# Nanobody mutations against NACHT, LRR and PYD domains-containing protein 12-like

The target is NACHT, LRR and PYD domains-containing protein 12-like.

Target sequence: MLQMSEEPLDELNAMKYNTSYEGRRRLIPAVINCRKALFSGCNLSDQHCEIVSSALQSSNCVLRELDLSNNDLQDSGVKFISDGLKNPNCQLQILRY

Starting nanobody, numbered sequentially along the chain: QVQLQESGGGLVQAGGSLRLSCAASGSNQTHWGMGWYRQAPGKQRELVAHSEMAWRKTYADSVKGRFTISRDNAKNTVYLQMNSLKPEDTAVYYCNAMVKQIWEGMGIYWGQGTQVTVSS

Here is the predicted structure of the unmutated complex.
């Protein structure tokens, strides 16, 4: 049985854990379990934006700050993120893109 | 830095109207969107209406046809015109703004809320 009693991470910085784009992108689902997530320059796709959007809409998500800068997000990816930001469960305070 | 000030709440009888206003101070840069949320006692906060870039507007099903969101971008102000009010519209209404800063990305800000009470 997975126990979710531990504190979320203060910061997830994709640069610290992997140097490849693929390795960094695989960390995207973990944004739900951190207060600050840094994914600058990860060449993110619409699929990653959709995963982020779903996390933002979850009441379990404690994310306060998210950096998606330097990913050349397309209109569809931005739309996914906007939908997440509008969800009343979203607790995000700062978004860089 | 950015502060949101709601106004226009109050007590109104069912069938009546109110207009809420929310002014964003501390930035007049690009803002992605402004909107209204509400929370009734014992219930979760819900989206009421949101106006975002490209004039996209979103309404909760329960308020469609009765509420209208509008913006005055020159004043960084969002309005919610609430017509045909019902007792179930009773809630604290919160303003939300998504404001892009040149140097800091986009901040997401909330007002402190304004009470709307609809008596039967």
């Amino acid at each position: 049985m997975l126990q979710m009693s531990e504190e979320p991470l203060d910061e997830l910085n994709a640069m610290k854990y992997n140097t490849s784009y693929e390795g960094r992108r695989r960390l995207i689902p973990a944004v739900i379990n951190c207060r600050k997530a840094l994914f600058s320059g990860c060449n993110l796709s619409d699929q990653h934006c959709e995963i982020v959007s779903s996390a933002l809409q979850s009441s379990n998500c404690v994310l306060r700050e998210l950096d998606l800068s330097n990913n050349d997000l397309q209109d569809s990816g931005v739309k996914f993120i906007s939908d997440g930001l509008k969800n009343p469960n979203c607790q995000l305070q700062i978004l860089r893109y | 830095q950015v502060q949101l000030q709601e106004s226009g709440g109050g007590l109104v009888q069912a069938g009546g109207s109110l207009r809420l206003s929310c002014a964003a101070s501390g930035s007049n840069q690009t803002h992605w969107g402004m909107g209204w949320y509400r929370q009734a006692p014992g219930k979760q906060r819900e989206l009421v209406a949101h106006s975002e870039m490209a004039w996209r507007k979103t309404y909760a099903d329960s308020v469609k046809g009765r509420f209208t969101i509008s913006r005055d971008n020159a004043k960084n102000t969002v309005y919610l015109q609430m017509n045909s009010l019902k007792p179930e519209d009773t809630a604290v209404y919160y303003c939300n703004a998504m404001v892009k800063q040149i140097w800091e990305g986009m901040g997401i800000y909330w007002g402190q809320g304004t009470q709307v009470t609809v008596s039967s």

Every structure and outcome here is a computed prediction, with no laboratory measurement behind it.

## 1. H50A

Our model suggests that H50A hinders recognition of the target. In the starting design, our first baseline, H50 of CDR2 lies against the target's helical K86. Alanine leaves no reliable pose to inspect, but it plausibly offers too little surface to support the long lysine side chain.

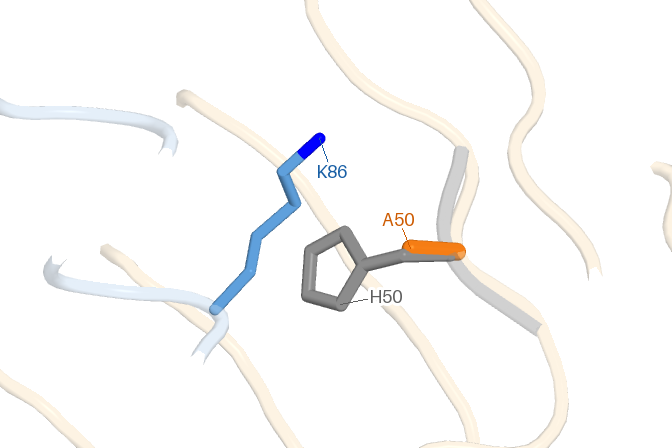
H50A near target K86, overlaid on the baseline pose, with the old side chain gray, the new one orange and target residues blue. Only one of the repeated predictions is pictured each time, with dashes for its possible hydrogen bonds; the text follows the consensus of the predictions, so the two can differ.

## 2. G107D and I108V

Our calculations indicate that G107D with I108V disfavors complex formation. In CDR3, G107 grazes target Q93, while I108 rests against target L92, Q93 and I94 and forms a main-chain hydrogen bond with Q93. The candidate cannot be placed with confidence, so either the added charge or the shorter side chain could be responsible.

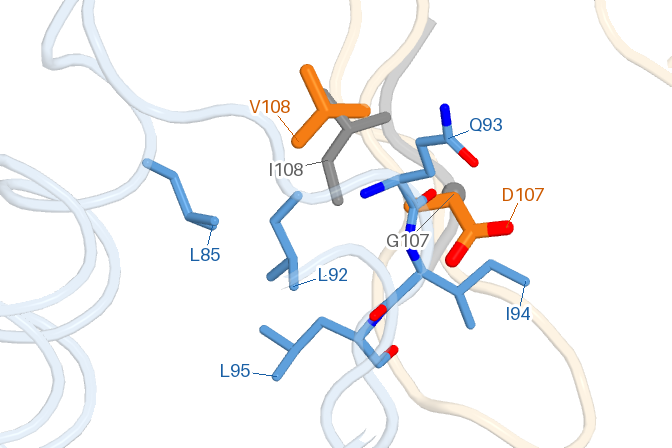
G107D and I108V overlaid on the baseline pose, beside target L85 and L92 through L95.

## 3. M106L

Introducing M106L into the binder is predicted to increase its affinity. This CDR3 residue keeps its main-chain hydrogen bond and side-chain contact with L95 in the target's strand, and now also reaches target Y97. Branched, less flexible leucine probably fits this hydrophobic patch more snugly. M106L enters the baseline.

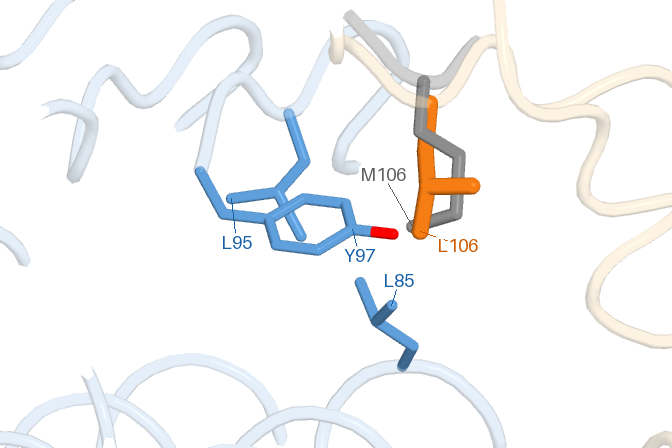
M106L beside target L85, L95 and Y97.

## 4. E52D and K100R

The model suggests that E52D with K100R hinders recognition. E52 in CDR2 hydrogen-bonds to target S82, lies along target K86 and forms a salt bridge with it. The shorter aspartate retains only the salt bridge. Neither residue at CDR3 position 100 makes a lasting contact, so lost reach at 52 is the likelier cause.

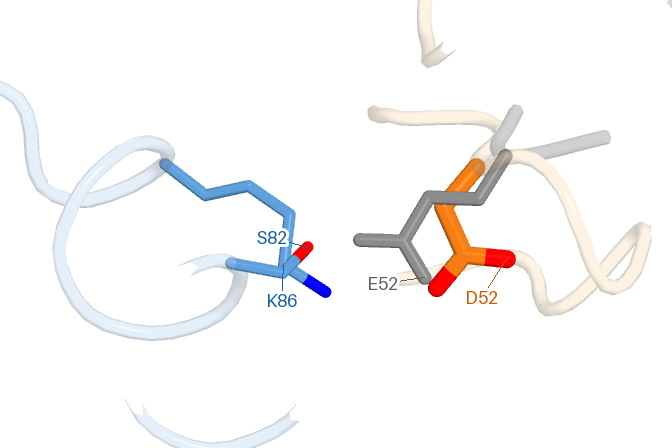
E52D beside target S82 and K86.

## 5. V99L and E104R

The calculations indicate that V99L with E104R favors complex formation. Both lie in CDR3. Position 99 has no persistent target contact before or after, and where E104 brushes target R96 and Y97, arginine brushes only R96. These contacts do not explain the gain. Both mutations carry forward.

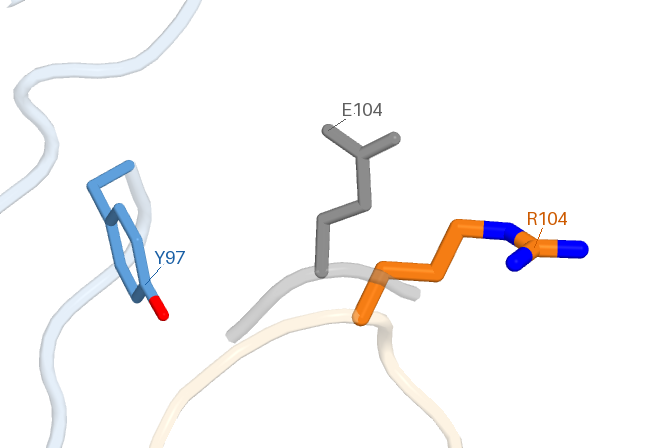
E104R near target Y97.

## 6. T58S and I108V

Introducing T58S and I108V is predicted to lower affinity sharply. Serine preserves the hydrogen bond from CDR2 position 58 to target K86. Valine preserves the contacts with target L92 and Q93, including the main-chain bond. Each side chain loses a methyl group, which might loosen the fit, but the contacts leave so large a loss unexplained.

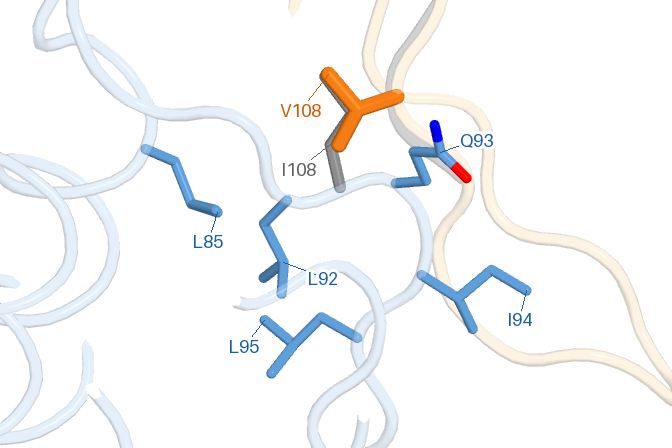
I108V beside target L85 and L92 through L95.

## 7. W103M and L106F

Our model suggests that W103M with L106F hinders recognition. W103 in CDR3 leans on target I94, a contact methionine loses. F106 keeps the main-chain bond to target L95, but its ring rests on target Y97, whereas leucine in this baseline rests on L95. Binder M98 also loses touch with target K86. Reduced hydrophobic contact with the strand may be the cost.

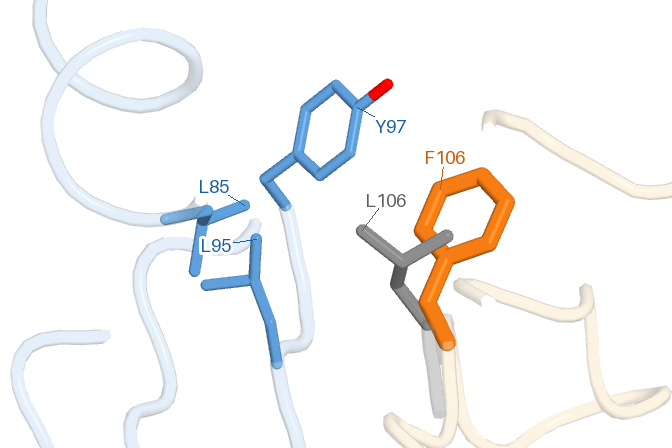
L106F beside target L85, L95 and Y97.

## 8. E52M and L106F

Our calculations indicate that E52M with L106F strongly disfavors complex formation. Methionine lies against target S82 and K86 but cannot reproduce glutamate's hydrogen bond or salt bridge. F106 again trades side-chain contact with target L95 for Y97, and binder M98 again leaves target K86. The steeper loss would fit a need for negative charge beside that lysine, although E52M is not tested alone.

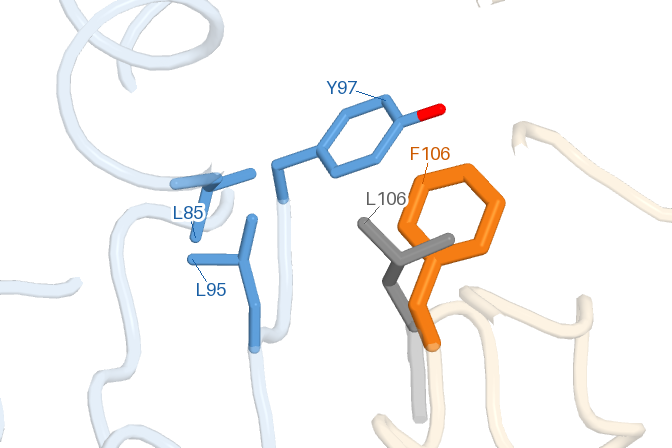
L106F, from the candidate also carrying E52M, beside target L85, L95 and Y97.

## 9. W32M and R56A

Introducing W32M and R56A is predicted to cut affinity substantially. In this baseline, W32 of CDR1 spans V78, S82 and L85 on the target's helix and reaches its Y97. Methionine merely grazes Y97. R56A in CDR2 removes a positive charge near target K79 and K86, which should ease repulsion, so losing the broad indole ring is the more plausible culprit.

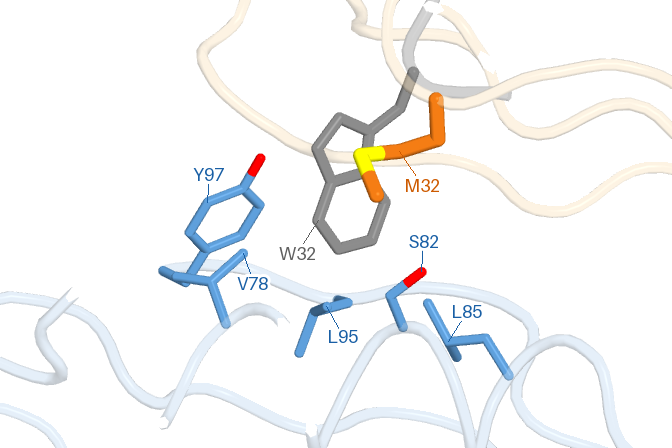
W32M beside target V78, S82, L85, L95 and Y97.

## 10. R104T and L106R

The model suggests that R104T with L106R severely hinders recognition, and it finds no dependable pose. In the baseline, R104 only skims target R96, whereas L106 sits against target L95. Putting a charged group into that hydrophobic contact is probably costly, though the threonine may contribute too.

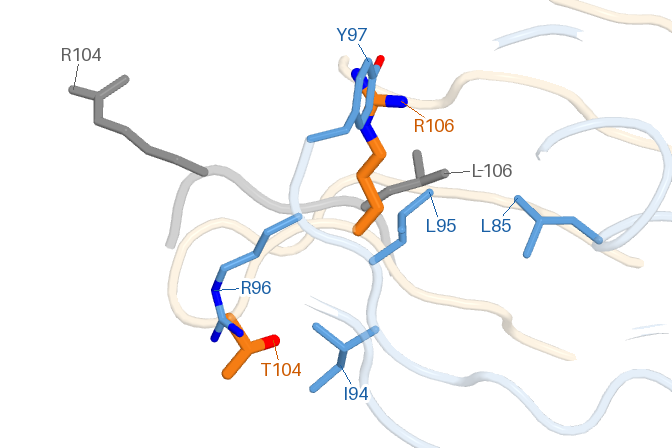
R104T and L106R overlaid on the baseline pose, beside target L85 and I94 through Y97.

## 11. W32D and K57L

The calculations indicate that W32D with K57L strongly disfavors complex formation. Small, charged aspartate keeps none of tryptophan's contacts with target V78, S82, L85 and Y97. CDR2 position 57 does not engage the target as lysine or leucine, so suspicion again falls on the missing ring.

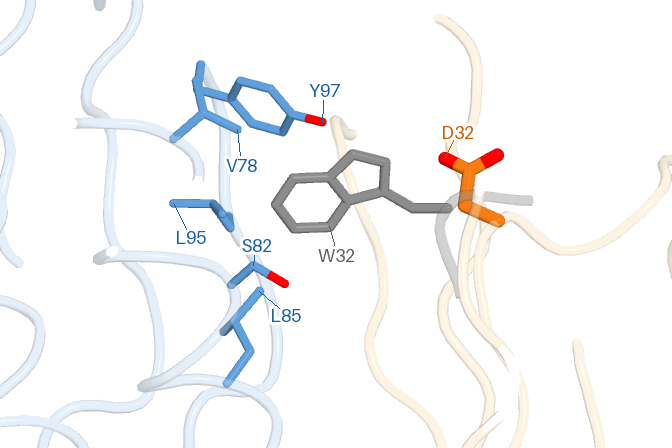
W32D beside target V78, S82, L85, L95 and Y97.

## 12. H50F and R104Q

Introducing H50F and R104Q leaves predicted affinity about the same. Phenylalanine lies against target K86 as histidine does, which, given the alanine result, suggests that ring bulk matters here. Q104 gains a hydrogen bond to target R96 involving the backbone, while binder W32 and M98 lose contact with target V78 and K86, respectively. These changes may offset each other. The baseline stays as it is.

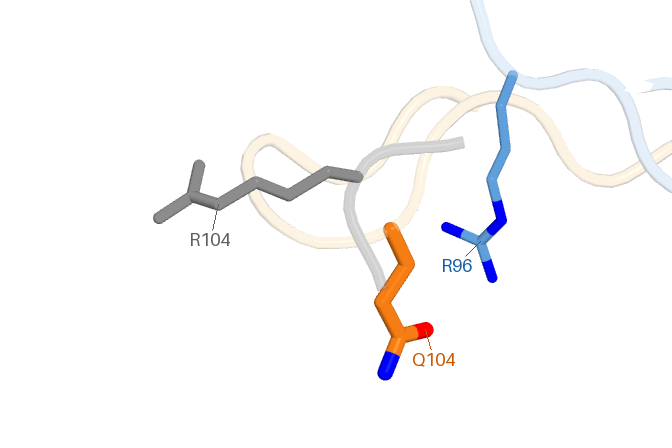
R104Q beside target R96.

## 13. I102S and G107T

Our model suggests that I102S with G107T enhances recognition. CDR3 position 102 has no stable target contact either way, and T107 lightly touches target I94 as well as the Q93 that glycine grazes. Binder R104 gains a main-chain hydrogen bond with target Y97, although binder W32 loses target V78 and M98 loses K86. CDR3 may be pairing more fully with the target's strand, but neither mutation can claim the credit alone. Both join the baseline.

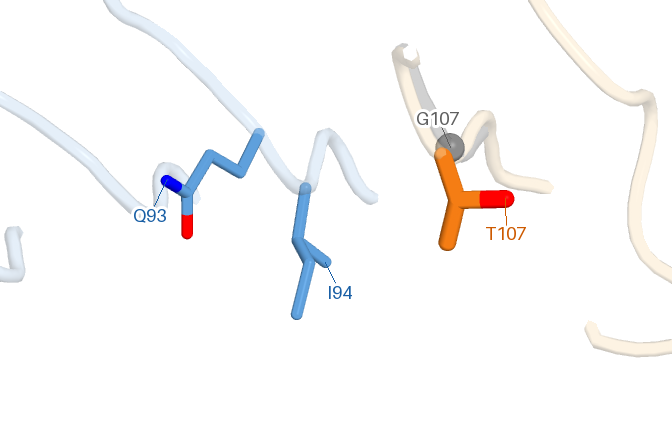
G107T beside target Q93 and I94.

## 14. H31I and G105T

Our calculations indicate that H31I with G105T favors complex formation. CDR1 position 31 makes no sustained contact before or after. In CDR3, G105 only skims target L95, R96 and Y97, whereas threonine settles against R96, and binder W103 lets go of target I94 and R96. A β-branched residue may suit the extended backbone here, though its effect is not isolated. Both mutations carry forward.

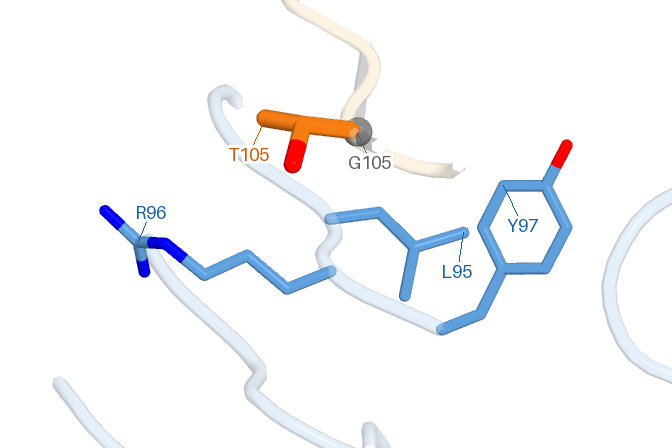
G105T beside target L95, R96 and Y97.

## 15. W103E and T107L

Introducing W103E and T107L leaves predicted affinity essentially unchanged. W103 has no firm target contact in this baseline, and glutamate only brushes target Y97. L107 rests against target I94, where threonine just grazes Q93. The added hydrophobic contact brings no net benefit in this pairing, and the baseline is retained.

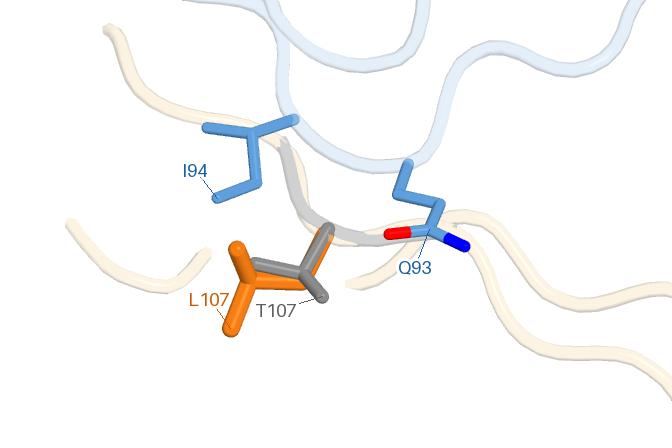
T107L beside target Q93 and I94.

## 16. K100R

The model suggests that K100R has little effect on recognition. Both side chains are positive, and neither holds a target contact. This strengthens the inference that E52D caused the loss in candidate 4, though the baseline differed there. K100 stays.

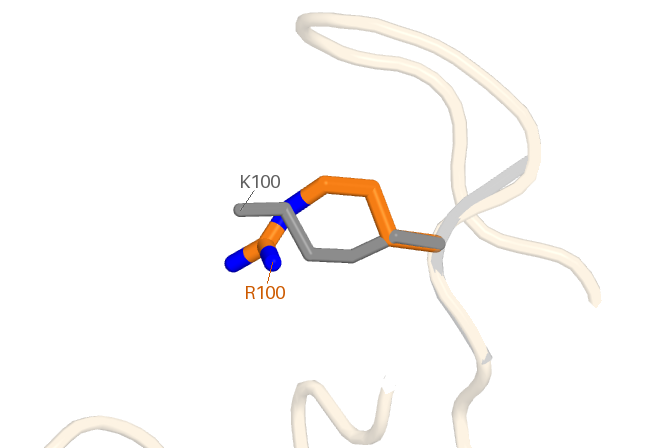
K100R, with no target residue close enough to be drawn.

## 17. W32D and R56I

The calculations indicate that W32D with R56I disfavors complex formation. W32 now rests only on target S82, and aspartate loses that contact. Isoleucine gives up R56's slight touch on target K79, and binder T58 loses its hydrogen bond to target K86. The damage could arise at either position, and neither mutation is kept.

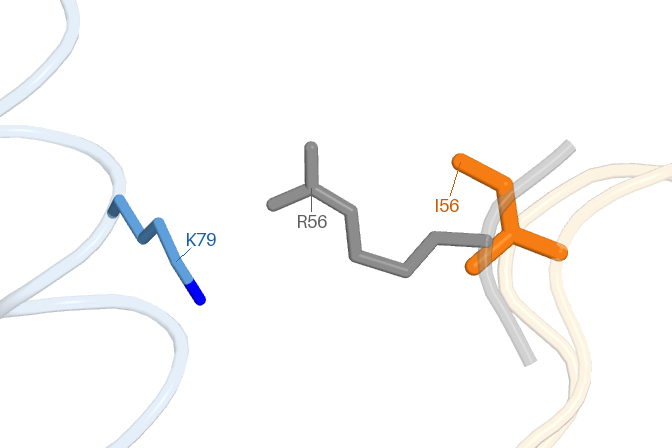
R56I near target K79.

## What the predictions favor for this target

The best design is candidate 14, carrying H31I, V99L, I102S, E104R, G105T, M106L and G107T. It is predicted to bind far better than the starting nanobody, with a confidently modelled interface.

Final sequence: QVQLQESGGGLVQAGGSLRLSCAASGSNQTIWGMGWYRQAPGKQRELVAHSEMAWRKTYADSVKGRFTISRDNAKNTVYLQMNSLKPEDTAVYYCNAMLKQSWRTLTIYWGQGTQVTVSS

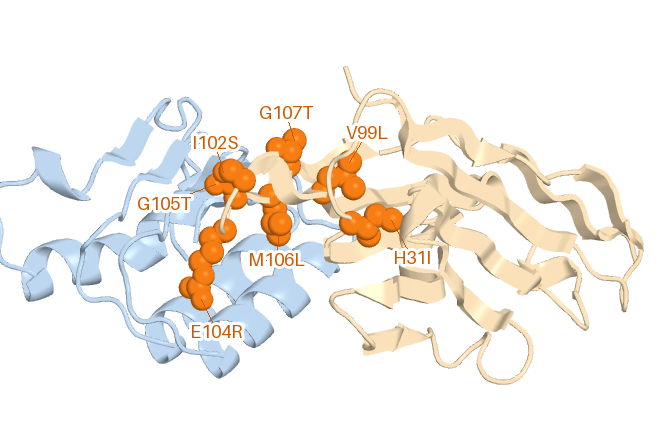
The final complex, with the target pale blue, the binder pale orange and side chains that differ from the start as orange spheres.

On the target's helix, the predictions favor surrounding K86. Binder E52 supplies a negative charge with enough reach, position 50 a ring, T58 a hydrogen bond, and M98 a nonpolar surface against K86 and L85. Framework Y37 hydrogen-bonds to the K86 backbone and joins R45 against target P88, though neither is varied here. Position 32 appears to need a large aromatic side chain beside target S82.

Along the target's strand, they favor a CDR3 that pairs backbone to backbone: binder R104 with Y97, L106 with L95 and I108 with Q93. Leucine is the best side chain tried at 106, and isoleucine at 108 covers target L92 and Q93. Threonines at 105 and 107 accompany gains, while 100 and, in the final setting, 103 seem tolerant.

The predictions argue against alanine at binder position 50. Less certainly, because these mutations come in pairs, they also argue against shortening or neutralizing E52, replacing W32, trimming I108, and placing phenylalanine or arginine at 106.